The binder covers a mostly helical patch of a bacterial tetratricopeptide repeat protein, where aromatic side chains lie among charged and polar ones. All structures here are computed, and every effect on binding is judged from those models rather than measured.

Target sequence: MNFEAFTNSLSQAVPSKELSVYLQSLWYDGKGDWNKAHTIIQDMEDETGSWIHAYLHRKEGDKWNANYWYTRASKSMPHYDLEQEWEEIVKALL

Starting binder sequence: NRLIRILRRILRIIRDMRREIKRLIKEIGRRVDESEAARRAGRNNARYAREEERLERIVFLLYDIYHALHKLEKAVETMLRILESQ

Modelled complex:
């Protein structure tokens, strides 16, 4: 599935079962369900899970927690906006 | 039973520790934010920067501990569910 198809899928009630756990988290965040997105990813400790975790905490304004998870992802907090980061993560995982 | 009582006590200790660590993280974070604001006022910049670095390292370690305690909490909760299901 490409990025356009992924974003079009946000009109559905649930994410495709074929999506990875990472993409399901980003799908719920894209739909506006931050709590579900966080619940899906919160126990994933790999670099990909840490990147999504960091993004979610940046989105909620918890900069210290976000910085912790960016470091675990081997990244730093981006200077560009949240919508651009969401797109970047989704495209990296498609 | 005695095993369940011991595990409940351990769970309370873990939860208390997580709460205290989160309070400490918030306090240190606030102090770093205030110190960064004071540096923009131009006083003792190098000293403030060194102390901010030290405090940031401490916060990182406190987050490590906080998340490790989350794993311990989950393990104890699982043990209690197993014992209490029968």
């Amino acid at each position: 599935m490409n990025f356009e198809a992924f974003t079009n899928s946000l009109s559905q009630a649930v994410p495709s079962k074929e999506l990875s756990v990472y993409l399901q988290s980003l799908w719920y965040d894209g739909k506006g369900d931050w709590n579900k997105a966080h619940t899906i990813i919160q126990d994933m400790e790999d670099e990909t899970g840490s990147w999504i975790h960091a993004y979610l905490h940046r989105k909620e304004g918890d900069k210290w927690n976000a910085n912790y998870w960016y470091t675990r992802a081997s990244k730093s907090m981006p200077h560009y906006d949240l919508e651009q980061e969401w797109e970047e993560i989704v495209k990296a995982l498609l | 039973n005695r095993l369940i009582r011991i595990l409940r006590r351990i769970l309370r200790i873990i939860r208390d520790m997580r709460r205290e660590i989160k309070r400490l993280i918030k306090e240190i974070g606030r102090r770093v934010d205030e110190s960064e604001a004071a540096r923009r006022a131009g006083r003792n910049n190098a000293r403030y920067a060194r102390e901010e670095e030290r405090l940031e390292r401490i916060v990182f370690l406190l987050y490590d501990i906080y998340h490790a305690l989350h794993k311990l909490e989950k393990a104890v909760e699982t043990m209690l569910r197993i014992l209490e299901s029968q």

The binder meets this patch with two helices, mainly helix 2. Substitutions are always in the binder, and target residues are marked as such. Each design is made from and compared with the reference, the best so far, beginning with the starting binder.

Is p.Phe60Met an upgrade over the reference for binding?

Result: No, it is a predicted sideways move, and the reference stands. On helix 2, methionine lies against target Tyr68 and Thr71 just as phenylalanine does, suggesting that a flexible nonpolar chain can replace the ring.

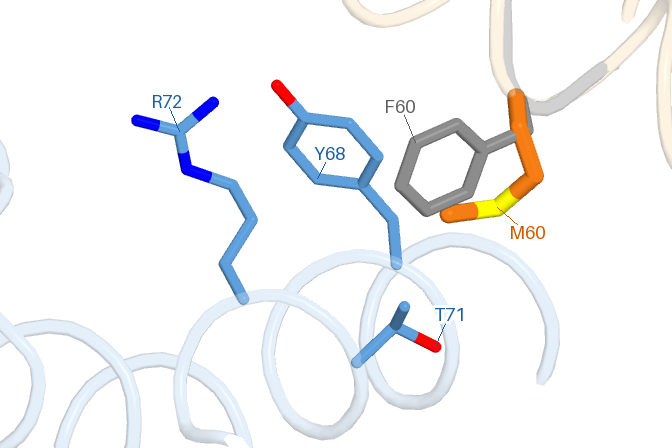
p.Phe60Met beside target Tyr68, Thr71 and Arg72, with the old side chain gray, the new one orange and target residues blue. In every panel, a dashed line is a polar contact in that particular model; only those that persist from model to model count as bonds in the text.

Statement: p.Val32Ala would impair recognition of the target. True?

Result: Not true; predicted recognition stays steady, and the reference is unchanged. Both residues touch target Trp64 from helix 1, so valine's extra bulk appears dispensable.

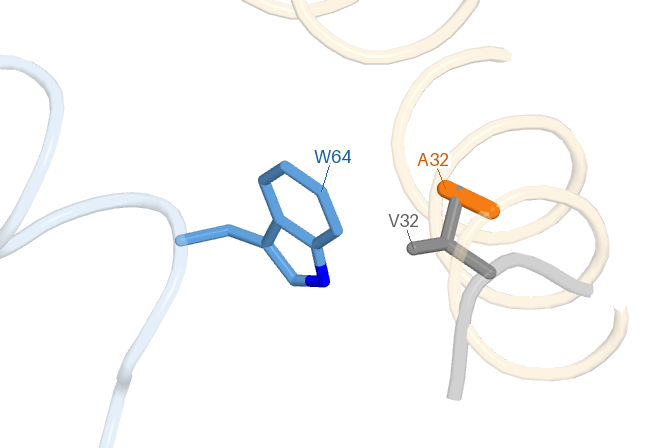
p.Val32Ala beside target Trp64.

What's the verdict on p.Arg57Lys, p.Tyr63Phe and p.His70Arg together?

Result: Favourable: predicted binding improves, and this becomes the reference. All lie on helix 2. Arg70 turns a hydrogen bond with target Asp43 into a salt bridge. Phe63 gives up a hydrogen bond to the backbone of target Asn65 but still nestles against target Trp64, Asn65 and Tyr68. Position 57 makes no lasting contact either way. The charge pair is a plausible contributor, though its effect is not isolated.

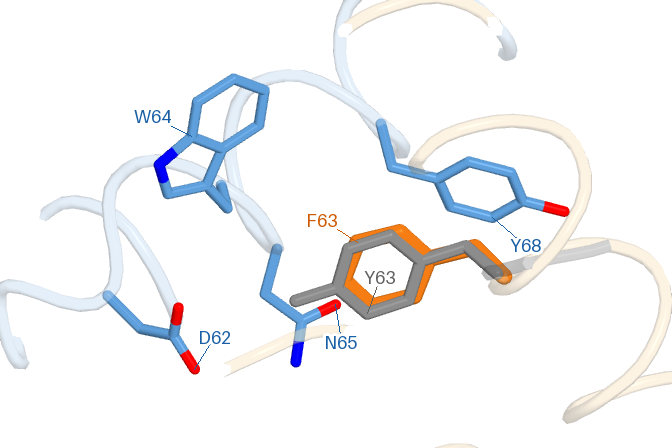
p.Tyr63Phe among target Asp62, Trp64, Asn65 and Tyr68.

Is p.His67Tyr an upgrade for binding?

Result: Yes, it is a predicted upgrade and the new reference. On helix 2, tyrosine keeps histidine's contacts with target Tyr68 and Trp69 and adds hydrogen bonds to target Asn65 and Trp69. A longer aromatic side chain with a polar tip seems to suit this mixed surface. Binder Lys22 also gains a salt bridge to target Asp62.

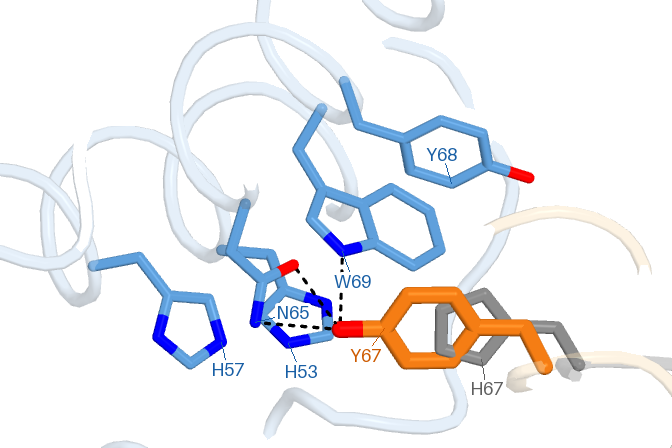
p.His67Tyr among target His53, His57, Asn65, Tyr68 and Trp69.

Statement: p.Gly29Lys, p.Val59Ala and p.Arg70Glu together would impair recognition. True?

Result: True, predicted recognition is severely impaired, and the design is dropped. Lys29 on helix 1 reaches target Trp64, which glycine only grazes, and Ala59 on helix 2 still touches it. Glu70 loses the salt bridge to target Asp43, and binder Asp33 loses its bridge to target Lys63. Placing an acid near Asp43 may be costly, but any of the substitutions could contribute.

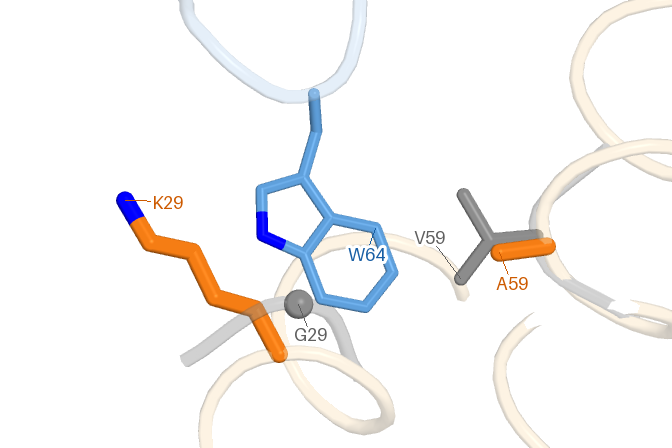
p.Val59Ala and p.Gly29Lys beside target Trp64.

What's the verdict on p.Asp64Glu?

Result: Neutral. Predicted binding is about the same, so the reference stays. The longer acid on helix 2 keeps the hydrogen bond to target Tyr68, leans on that ring and forms a salt bridge with target Arg72. Exposed salt bridges often gain little over contact with water, which may apply here.

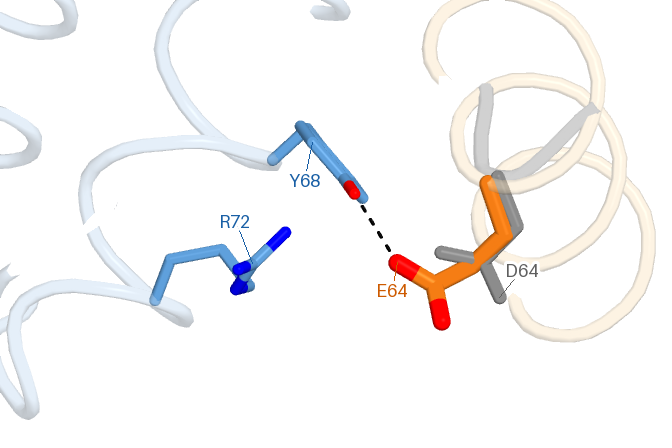
p.Asp64Glu beside target Tyr68 and Arg72.

Is p.Phe60Tyr an upgrade over the reference?

Result: No, the prediction is a sideways move, and it is not kept. The ring stays against target Tyr68 and trades target Thr71 for Trp64, apparently an even exchange.

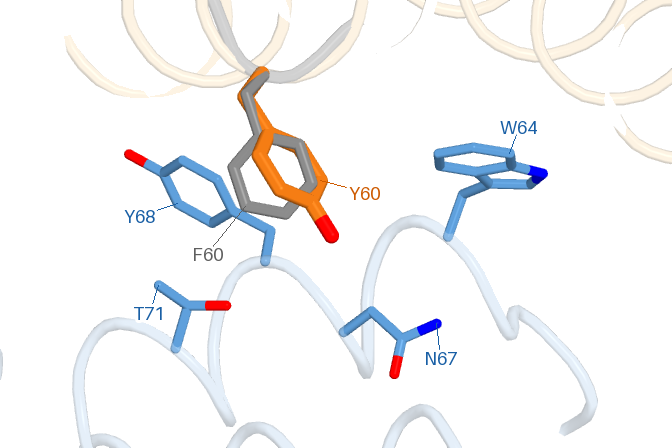
p.Phe60Tyr among target Trp64, Asn67, Tyr68 and Thr71.

Statement: p.Gly29Ala, p.Phe60Tyr and p.Lys71Arg together would impair recognition. True?

Result: Not true; predicted recognition improves, giving a new reference. Ala29 rests against target Trp64 more fully than glycine, and alanine generally favours a helix. Tyr60 meets target Trp64, Asn67 and Tyr68, leaving Thr71. Arg71 on helix 2 preserves the salt bridge to target Glu45. Since Tyr60 alone is neutral, the gain probably involves the other substitutions or the combination.

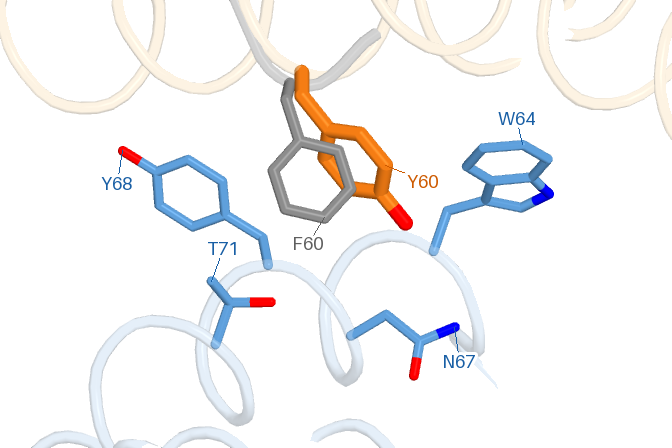
p.Phe60Tyr among target Trp64, Asn67, Tyr68 and Thr71.

What's the verdict on p.Met79Arg?

Result: Favourable: binding improves in the prediction, and Arg79 joins the reference. Neither side chain at this helix 2 position holds a contact with the target, and binder Asp64 loses a salt bridge to target Arg72. The contacts do not explain the gain.

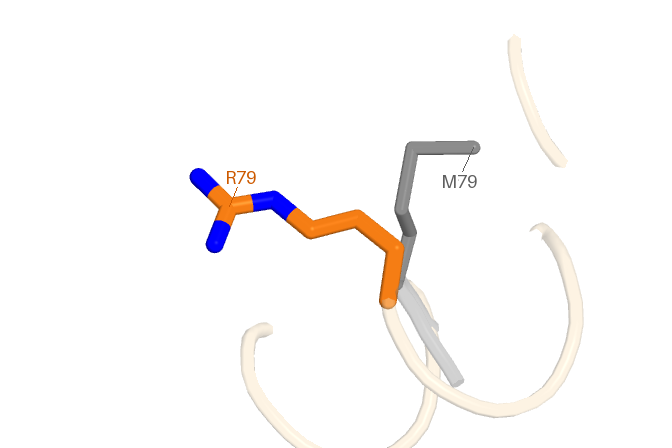
p.Met79Arg, with no target residue close enough to draw.

Is p.Tyr67Lys an upgrade for binding?

Result: No, it is a large predicted downgrade and is discarded. Lysine still touches target Trp69 and pairs with target Glu45, but gives up tyrosine's hydrogen bonds and its contacts with target His53 and Tyr68. It also brings positive charge near target Arg72. A new salt bridge seems poor compensation for the ring and its hydroxyl.

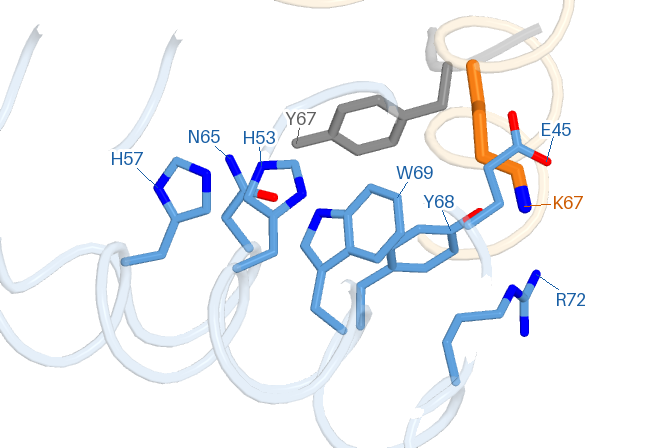
p.Tyr67Lys among target Glu45, His53, Asn65, Tyr68, Trp69 and Arg72.

Statement: p.Lys74Tyr would impair recognition. True?

Result: Not true; recognition is expected to hold steady, and the reference remains. On helix 2, tyrosine lies against target Asp43 where lysine forms a salt bridge. Binder Arg70 also pairs with that acid, perhaps making this charge dispensable.

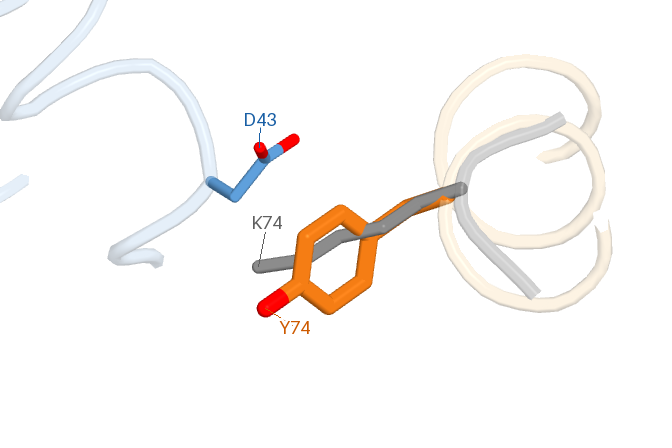
p.Lys74Tyr beside target Asp43.

What's the verdict on p.Ala29Trp, p.Val59Trp and p.Arg70Leu together?

Result: Unfavourable, with far weaker predicted binding, so none is kept. The binder cannot be placed reliably, leaving its new contacts unknown. Tryptophans may crowd target Trp64, which Ala29 and Val59 both touch, and leucine cannot replace the salt bridge to target Asp43.

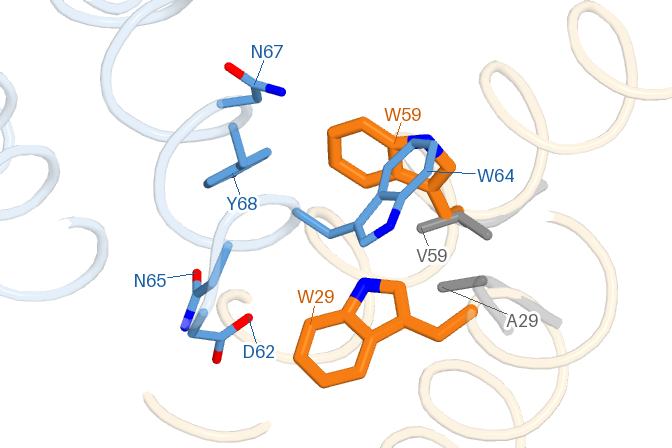
p.Val59Trp and p.Ala29Trp with target Asp62, Trp64, Asn65, Asn67 and Tyr68.

Is the combination of p.Lys22Glu, p.Tyr60Phe and p.Asp64Val an upgrade?

Result: No, it is a predicted downgrade and is set aside. Glu22 on helix 1 loses the salt bridge to target Asp62. Val64 cannot hydrogen-bond to target Tyr68 and only brushes it. Phe60 leaves target Trp64 and Asn67 for Thr71, keeping Tyr68. The lost polar pairings are plausible causes, but cannot be separated.

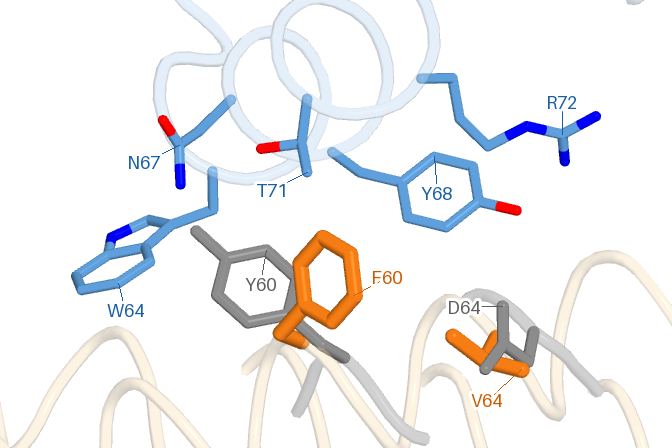
p.Tyr60Phe and p.Asp64Val among target Trp64, Asn67, Tyr68, Thr71 and Arg72.

Statement: p.Arg43Gly would impair recognition. True?

Result: Not true; modelled recognition stays steady, and the reference is retained. This binder loop position has no persistent target contact with either residue, which fits its tolerance.

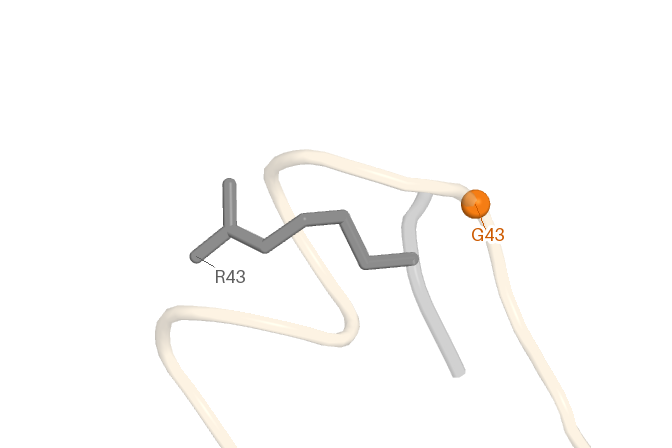
p.Arg43Gly, with the old binder laid onto the new pose and no target residue close enough to draw.

What's the verdict on p.Ile10Leu, p.Glu52Tyr and p.Tyr60Phe together?

Result: Unfavourable, with weaker predicted binding; the reference stays. Position 10 on helix 1 remains out of contact. Tyr52 on helix 2 newly reaches target Trp64, while binder Asp33 stops resting against it. Phe60 keeps tyrosine's partners and adds target Thr71. These contacts offer no clear explanation for the loss.

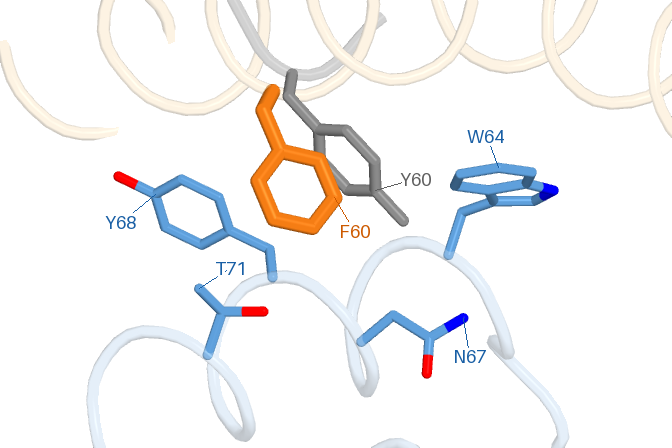
p.Tyr60Phe among target Trp64, Asn67, Tyr68 and Thr71.

Is the combination of p.Lys22His, p.Phe63Met and p.Tyr67Phe an upgrade?

Result: No, it is predicted to be a downgrade and is not adopted. His22 loses the salt bridge to target Asp62, and Met63 loses touch with target Trp64. Phe67 stays against target Tyr68 and Trp69, but loses target His53 and the hydrogen bonds. This fits a role for the Tyr67 hydroxyl without isolating it.

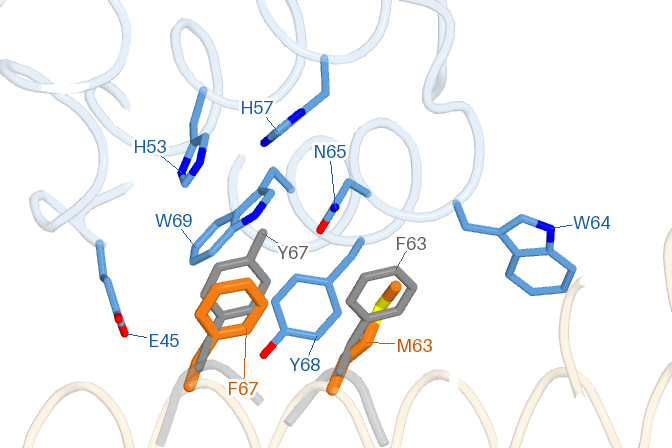
p.Tyr67Phe and p.Phe63Met among target His53, Trp64, Asn65, Tyr68 and Trp69.

Statement: p.Arg70Ser would impair recognition. True?

Result: True, predicted recognition is impaired, and Arg70 stays. Short, uncharged serine loses the link to target Asp43, and binder Lys22 also parts from target Asp62. This single substitution supports the value of a long, positive side chain here.

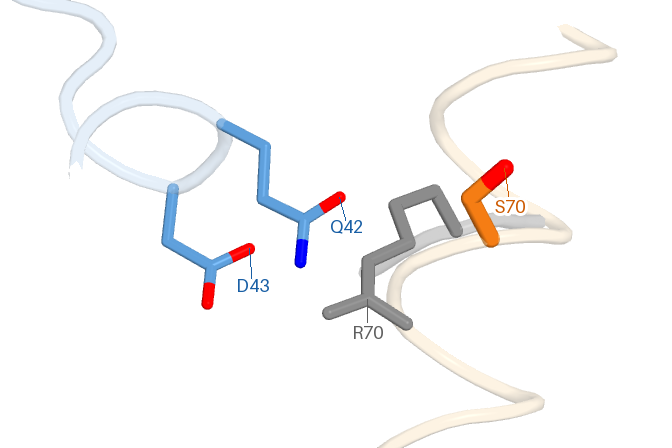
p.Arg70Ser beside target Gln42 and Asp43.

The best design overall is the reference established by p.Met79Arg, predicted to bind far better than the start, with a confidently modelled interface. It also carries p.Gly29Ala, p.Arg57Lys, p.Phe60Tyr, p.Tyr63Phe, p.His67Tyr, p.His70Arg and p.Lys71Arg.

Final binder sequence: NRLIRILRRILRIIRDMRREIKRLIKEIARRVDESEAARRAGRNNARYAREEERLEKIVYLLFDIYYALRRLEKAVETRLRILESQ

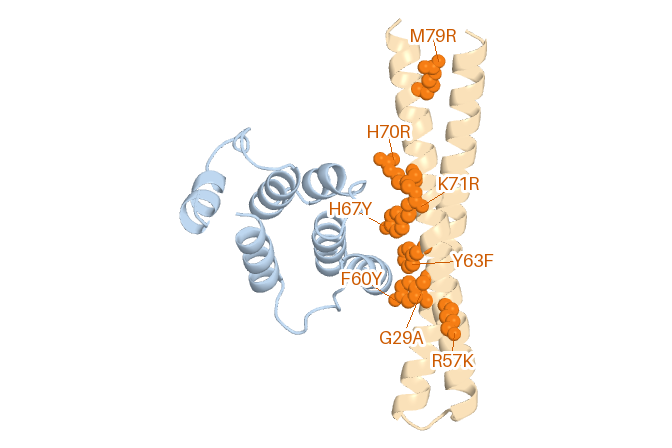
The final complex, target pale blue and binder pale orange, with side chains that differ from the start as orange spheres.

The predictions favour a binder that covers target Trp64, Tyr68 and Trp69 with rings and compact nonpolar groups. Tyrosine at binder position 67 has the clearest support, combining ring contact with hydrogen bonds to target Asn65 and Trp69. Phe63 and Tyr60 span target Trp64 and Tyr68, though position 60 also accepts phenylalanine or methionine in earlier references. Small side chains at binder positions 29, 32 and 59 fit around target Trp64, and either acid at position 64 can hydrogen-bond to target Tyr68.

Around this core, the models favour complementary charges, especially binder Arg70 facing target Asp43. Binder Lys22, Asp33 and Arg71 pair with target Asp62, Lys63 and Glu45, respectively, though their individual worth is untested. Arg79 helps for reasons the contacts do not reveal. The predictions argue against lysine at 67, giving up the positive charge at 70 and, less certainly, tryptophans at 29 and 59. An added contact is not by itself a sign of better predicted binding.